Scientist: The target is an acetyltransferase (GNAT) family protein from Bacillales: MGKDPAGRVQTKSKTVNFNNADFFMVRREAVFMGFIALNWGFSTTKGQPFLRIQDLYVLPQFRKKGIAKLLVDKAIEVARQNNANRLQLNTGTNNESARSLYKTLGFEWFPEKVIYMYFLC

The starting design is an 87-residue minibinder: SKYTRQELFEILFNIRKIFKKTMLKVKGLDLDEDELSEMFGEFMFNIYASYYIETGAANEEEGVLELTSDQLEEIFERAKKILKELQ

In silico complex, binder last:
Amino acid sequence: MGKDPAGRVQTKSKTVNFNNADFFMVRREAVFMGFIALNWGFSTTKGQPFLRIQDLYVLPQFRKKGIAKLLVDKAIEVARQNNANRLQLNTGTNNESARSLYKTLGFEWFPEKVIYMYFLC
Amino acid sequence: SKYTRQELFEILFNIRKIFKKTMLKVKGLDLDEDELSEMFGEFMFNIYASYYIETGAANEEEGVLELTSDQLEEIFERAKKILKELQ
Repeated sequence: MGKDPAGRVQTKSKTVNFNNADFFMVRREAVFMGFIALNWGFSTTKGQPFLRIQDLYVLPQFRKKGIAKLLVDKAIEVARQNNANRLQLNTGTNNESARSLYKTLGFEWFPEKVIYMYFLC
Repeated sequence: SKYTRQELFEILFNIRKIFKKTMLKVKGLDLDEDELSEMFGEFMFNIYASYYIETGAANEEEGVLELTSDQLEEIFERAKKILKELQ
């Protein structure tokens, strides 16, 4: 986002609402091929929003044909338009297919953190 | 839509939990996380796609198409109905 350094004011457009989730599908040649679901967070360390891929699904017959890249490119575009500092995801450690896909798309594995959950139900 | 986007996400998560339980009860499948992601992904994909086809919501638009909150609400109600009927 372009900015006026001296006159910059905080606007709602610079801060992504943490309650937002975006959903997109790919349709090509009248055929739906996959979808992506996105969720927003805010990085207090970076002072910027971040975007998380919650779900990414491509029909098996359309895998390895660039459909996942189309969906991830849209997520990157959305992240950039909202001044996000990163696009992130979680995947299973044994999910070689997903891990290989994200590595090919330019994601870096970040093993220095683990996730702990307290389930409220 | 009467729901915020966050509320819709929470509804989707609950549908995922119901799907997992339904697969165990009805099909005898105790899905691990990878199996669940694949099967639930396919389940929701079919509902997303059927919604567009049946309603004409995409108007033959091509490429990467956004789902609105109103569309998601209706889609999620369809998903719940299907799971209820499977039980």

How does it sit on the target?

Colleague: The structures are computed rather than measured, as is each verdict on whether an edit helps, hurts or leaves binding alone. The binder's short strand and its flanking loops form backbone hydrogen bonds with a target strand at Phe23, Met25 and Arg27. The binder's second helix lays Phe45, Tyr48, Ala49 and Tyr52 over a hydrophobic patch around target Met25, Phe32 and Phe35. Its first helix runs past target residues Asn19 to Phe23 and reaches Gln54.

Scientist: With that design as the baseline, what does Glu66Trp do in the binder's strand?

Colleague: It makes a far poorer predicted binder. Glu66 lies against target Phe24, close to the like charge of target Asp22. Tryptophan removes that repulsion, yet the variant cannot be placed on the target with confidence. A broad, rigid ring may be hard to fit beside the paired strands.

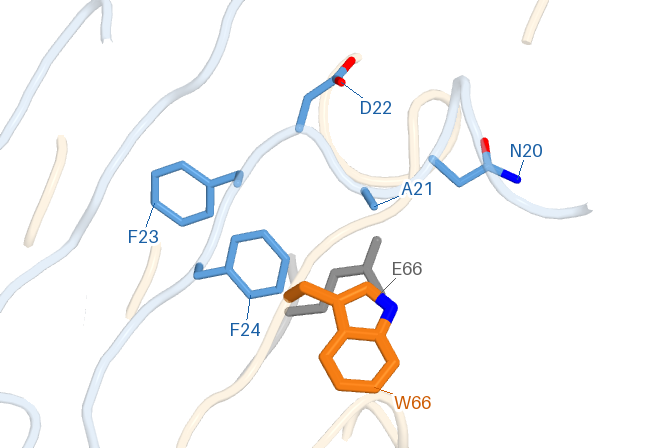
Glu66Trp, with the old side chain gray, the new one orange, and target residues including Asp22 and Phe24 blue. Throughout, dashed lines are the polar contacts of just the one model drawn; the description keeps to bonds found in a majority of the models.

Scientist: What about Phe45Met, in the second helix?

Colleague: That variant is predicted to bind worse. Phe45 nestles among target Met25, Phe32, Met33, Gly34, Phe35, Tyr57 and Leu59, and with methionine no reliable binding arrangement emerges. Both side chains are hydrophobic, so the ring's shape probably matters for filling this site.

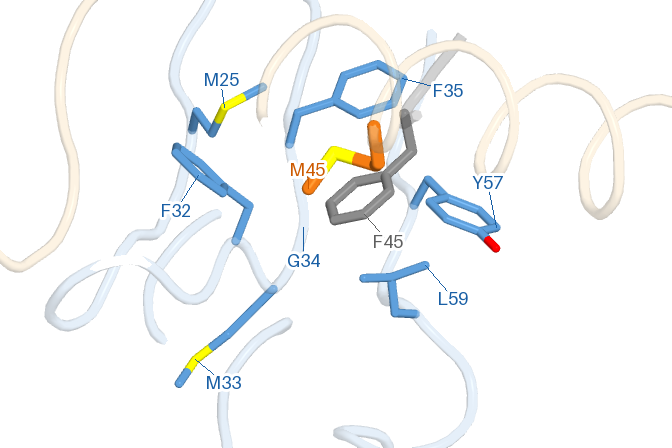
Phe45Met among target Met25, Phe32, Phe35, Tyr57 and Leu59.

Scientist: And Glu61Tyr, in the loop before the binder's strand?

Colleague: It is a poorer predicted binder. Glu61 only grazes target Arg27, and the tyrosine variant's position on the target is uncertain. Losing a negative charge near arginine could matter, but so faint a contact explains little.

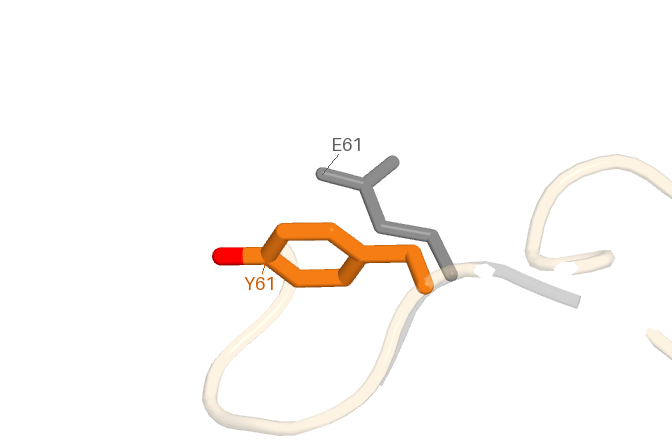
Glu61Tyr, with no target residue near enough to draw.

Scientist: How does Leu65Ala fare, in the strand itself?

Colleague: It is predicted to bind far worse. Leu65 shares a backbone hydrogen bond with target Met25 and rests against target Arg27. Alanine could in principle make the same bond, but the variant yields no trustworthy complex. I infer that leucine's bulk helps hold the strand in place.

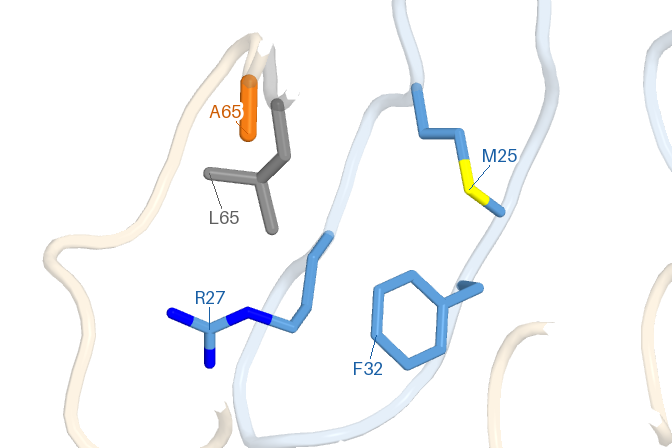
Leu65Ala beside target Met25, Arg27 and Phe32.

Scientist: Back in the loop, what happens with Glu62Asp?

Colleague: The result is a poorer predicted binder. Glu62 lies along target Arg27 and Arg28, forms a salt bridge with Arg27, and hydrogen-bonds to the backbone of target Glu29 and Ala30. With aspartate, the binder's placement becomes unclear. The charge is the same, but a side chain one carbon shorter may not reach all those partners.

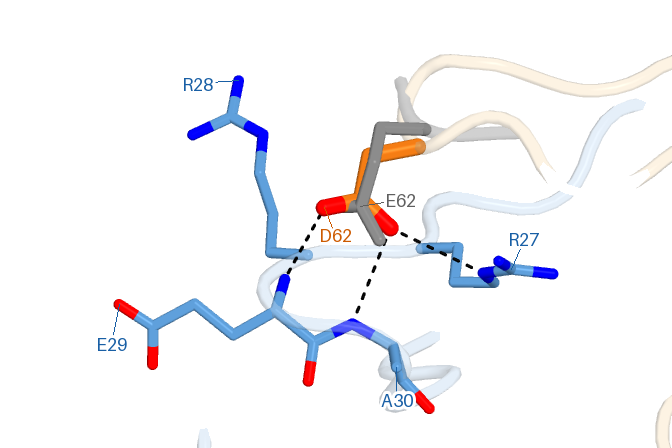
Glu62Asp with target Arg27, Arg28, Glu29 and Ala30.

Scientist: What does Ala58Gly do, earlier in that loop?

Colleague: Predicted binding is about the same, so the starting design remains the baseline. Alanine brushes target Arg27 and Phe32, whereas glycine makes no consistent contact. Elsewhere, binder Leu67 picks up target Met25. The lost methyl group appears to contribute little.

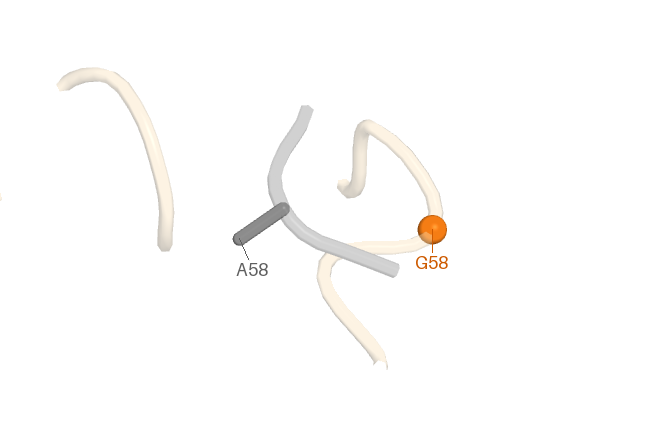
Ala58Gly, with the old binder laid onto the new pose and no target residue in drawing range.

Scientist: What about Leu12Tyr, in the first helix?

Colleague: This is a far better predicted binder, and it becomes the baseline. Leucine contacts only target Phe23. Tyrosine keeps that contact, extends to target Ala37 and Asp55, and hydrogen-bonds to Asp55. A ring tipped with a hydroxyl seems well suited to a hydrophobic surface with an acid at its edge. Other contacts appear too: binder Arg16 forms a salt bridge with target Asp55, binder Met44 meets target Phe35, and binder Val64 meets target Leu70.

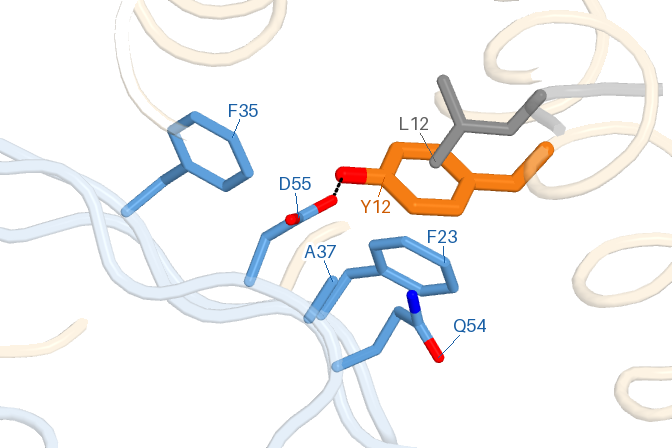
Leu12Tyr near target Phe23, Ala37 and Asp55.

Scientist: With Tyr12 in the binder, how does Asp34Thr do in the second helix?

Colleague: It is predicted to bind about as well as the baseline and is not kept. Asp34 hydrogen-bonds to target Asn95 and the backbone of target Gly92, while threonine merely skims Asn95. Those bonds to a target loop may be worth little because water can replace them.

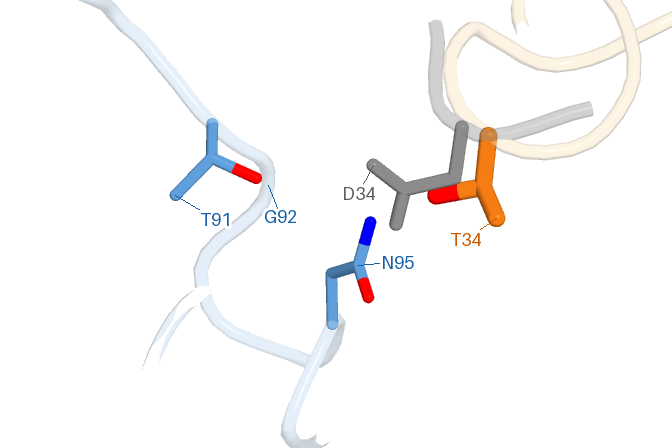
Asp34Thr near target Thr91, Gly92 and Asn95.

Scientist: And Thr4Ser, just ahead of the first helix?

Colleague: Predicted binding is essentially unchanged, and threonine stays. It has only a glancing contact with target Asn19, and serine has none that persists, so there seems to be little at stake.

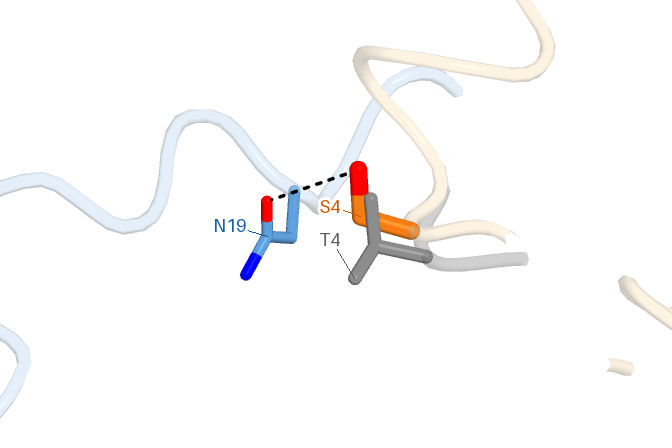
Thr4Ser near target Asn19.

Scientist: Next door in the first helix, what comes of Arg5Tyr?

Colleague: The variant is predicted to bind worse. In this baseline, Arg5 touches target Asn19, Ala21 and Asp22 and makes a salt bridge with Asp22. Tyrosine lies against target Asp22, Asn39 and Trp40 and hydrogen-bonds to the target backbone from Leu38 to Trp40. Those new bonds apparently fail to make up for the lost charge pair and arginine's fit.

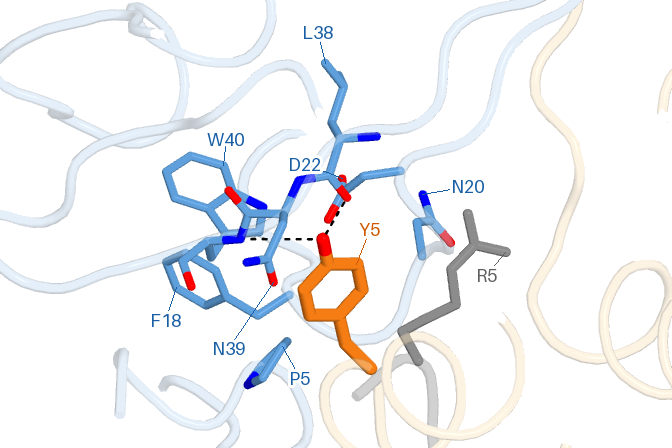
Arg5Tyr with target Asp22, Leu38, Asn39 and Trp40.

Scientist: How about Glu38His, in the second helix?

Colleague: That gives a poorer predicted binder. Glu38 forms a salt bridge with target Arg63, whereas histidine scarcely reaches target Tyr57 and Arg63. Binder Glu66 also loses contact with target Ala21. Histidine offers the arginine no negative charge, which is the likely cost.

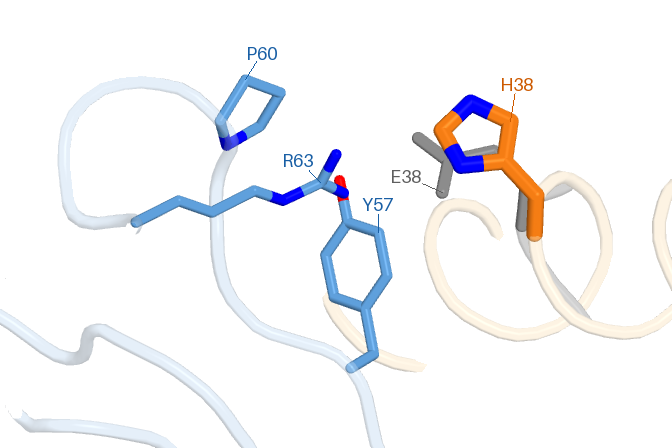
Glu38His near target Tyr57, Pro60 and Arg63.

Scientist: What does Val64Trp do in the binder's strand?

Colleague: It is a far poorer predicted binder. Valine fits against target Phe24, Leu70 and Lys74, where a strand meets a helix. Tryptophan keeps these and adds target Met25, Val26 and Leu71, while binder Leu65 gains target Phe32. However, binder Glu62 loses its packing against target Arg27 and Arg28 and its bond to the Ala30 backbone. The large ring may win its extra contacts by displacing the neighboring binder loop.

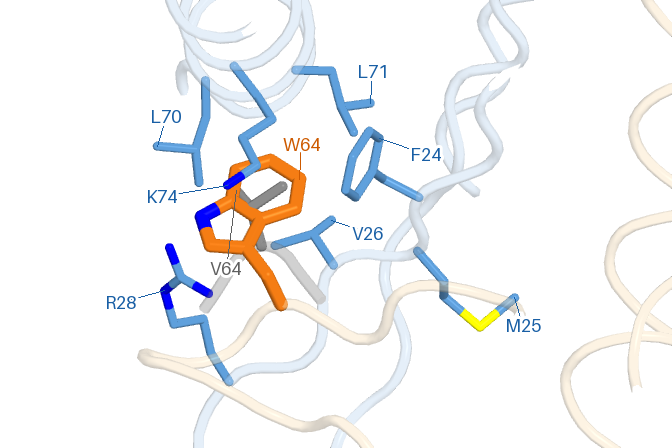
Val64Trp among target Phe24, Val26, Leu70, Leu71 and Lys74.

Scientist: And Met44Leu, in the second helix?

Colleague: Leucine there is predicted to make the design bind worse. Methionine reaches target Phe35, but leucine has no lasting contact with the target. Binder Phe45 also loses Phe35, and binder Tyr12 no longer packs against target Asp55. Binder Phe9 trades target Gln54 for Ala21, and binder Asp34 gains a hydrogen bond to target Thr91. The shorter, branched side chain may change how both helices settle.

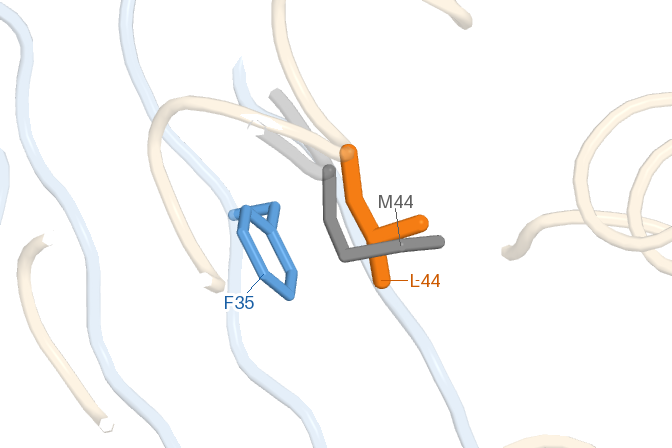
Met44Leu beside target Phe35.

Scientist: What happens with Phe13Leu, in the first helix?

Colleague: It is predicted to bind better, so Leu13 joins Tyr12 in the baseline. Phenylalanine hardly meets target Gln54, while leucine sits against it. Binder Arg5 gains a hydrogen bond to the backbone of target Ala21, and binder Gln6 gains one to target Asn20, although binder Glu66 loses touch with Ala21. The smaller side chain plausibly lets this helix seat more closely.

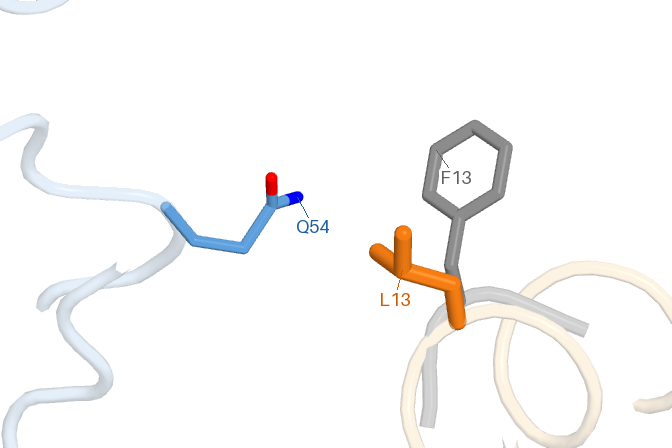
Phe13Leu beside target Gln54.

Scientist: A turn further along that helix, what about Arg16Ser?

Colleague: Predicted binding holds roughly level, and the baseline keeps arginine. The salt bridge to target Asp55 disappears, and serine puts no stable contact in its place. That bridge seems dispensable, perhaps because its attraction only just repays the cost of taking both charges away from water.

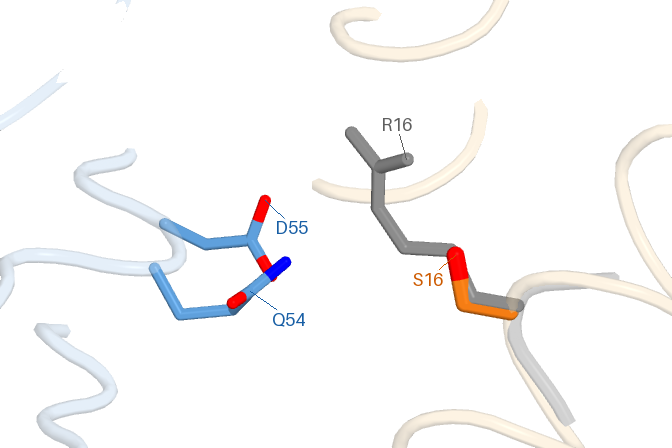
Arg16Ser near target Gln54 and Asp55.

Scientist: Returning to the strand, how does Glu66Arg fare?

Colleague: It is predicted to bind about equally well and is not carried forward. Arginine keeps the contact with target Phe24, touches target Asn20, and turns the repulsion from target Asp22 into a salt bridge. Binder Phe9 gains target Leu38, but binder Gln6 loses its hydrogen bond and packing with Asn20, so the changes may cancel. Taken with Glu66Trp, this suggests that being flexible and polar matters more here than the sign of the charge.

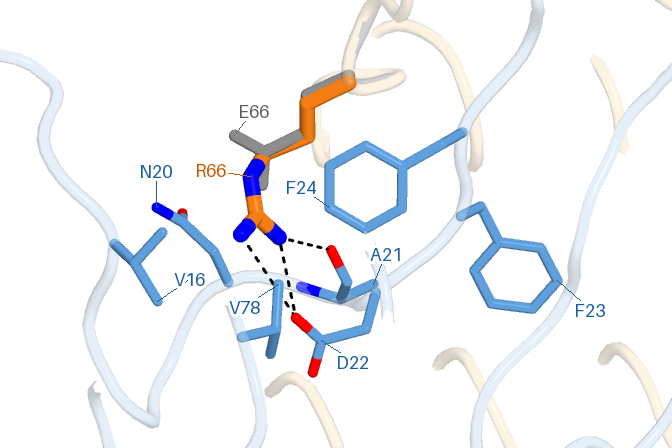
Glu66Arg with target Asn20, Asp22 and Phe24.

Scientist: What does Tyr48Met do in the second helix?

Colleague: It gives a better predicted binder and becomes the baseline. Methionine covers target Met25 and Phe35, just as tyrosine does, so the direct contacts do not explain the gain. Elsewhere, binder Glu61 adds a hydrogen bond from its backbone to target Arg27, and binder Leu67 reaches target Phe24. A slimmer, flexible side chain may let the binder's loop and strand settle closer.

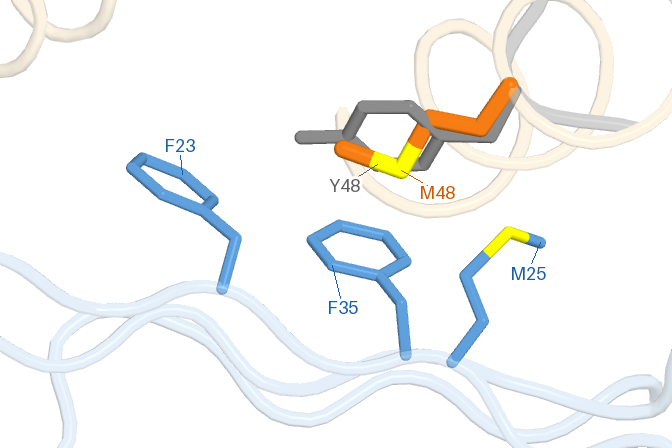
Tyr48Met near target Phe23, Met25 and Phe35.

Scientist: And Met48Trp, at the same position?

Colleague: That variant is predicted to bind worse, so methionine stays. Tryptophan keeps target Met25 and Phe35 and adds Phe23, but binder Leu67 loses its contact with Met25. Since methionine is favored over both tyrosine and tryptophan, a large ring probably crowds this spot.

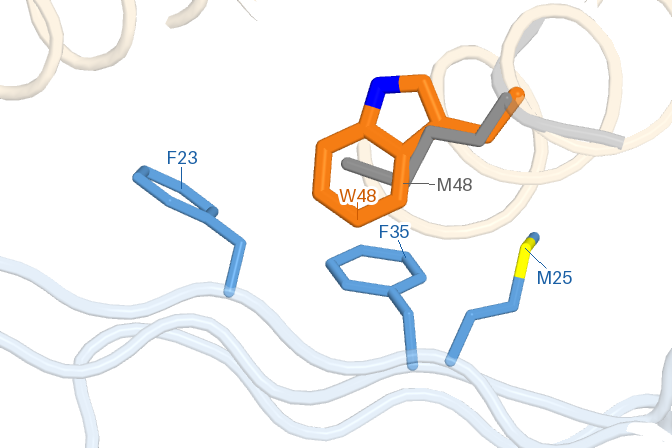
Met48Trp near target Phe23, Met25 and Phe35.

Scientist: Which design comes out best overall?

Colleague: The one carrying Leu12Tyr, Phe13Leu and Tyr48Met. It is predicted to bind far better than the starting design, and its interface is modelled with confidence. Its sequence is: SKYTRQELFEIYLNIRKIFKKTMLKVKGLDLDEDELSEMFGEFMFNIMASYYIETGAANEEEGVLELTSDQLEEIFERAKKILKELQ

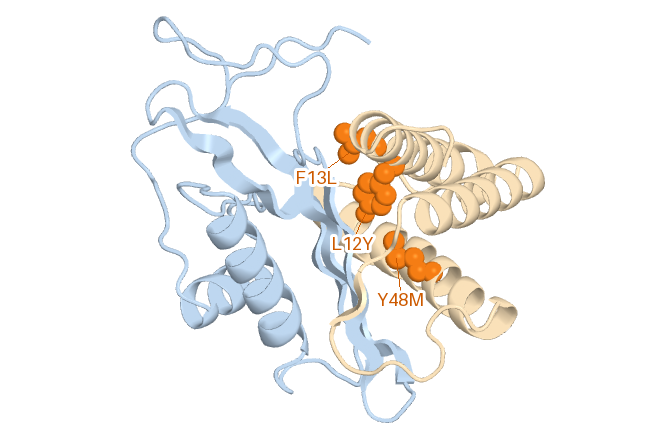
The final complex, with the target pale blue, the binder pale orange, and side chains that differ from the start as orange spheres.

Scientist: So what does this target want from a binder?

Colleague: The predictions favor a short strand paired with the target's Phe23 to Arg27 stretch, backed by helices that cover the hydrophobic sheet. On the binder's strand, they favor a compact valine at 64, leucine at 65 and a flexible residue of either charge at 66. In the second helix, they favor phenylalanine at 45 and methionines at 44 and 48, around target Phe35. In the first, they favor tyrosine at 12, spanning target Phe23 and Asp55, and leucine over phenylalanine at 13.

The charge pairs that look worth keeping are binder Arg5 with target Asp22, binder Glu38 with target Arg63, and binder Glu62 with target Arg27. Glutamate is also preferred to tyrosine at binder position 61, while positions 4, 16, 34 and 58 each tolerate the one edit tried. The predictions argue against shortening the binder's side chains at 62 or 65, and against tryptophan at 48, 64 or 66, even where it touches more of the target.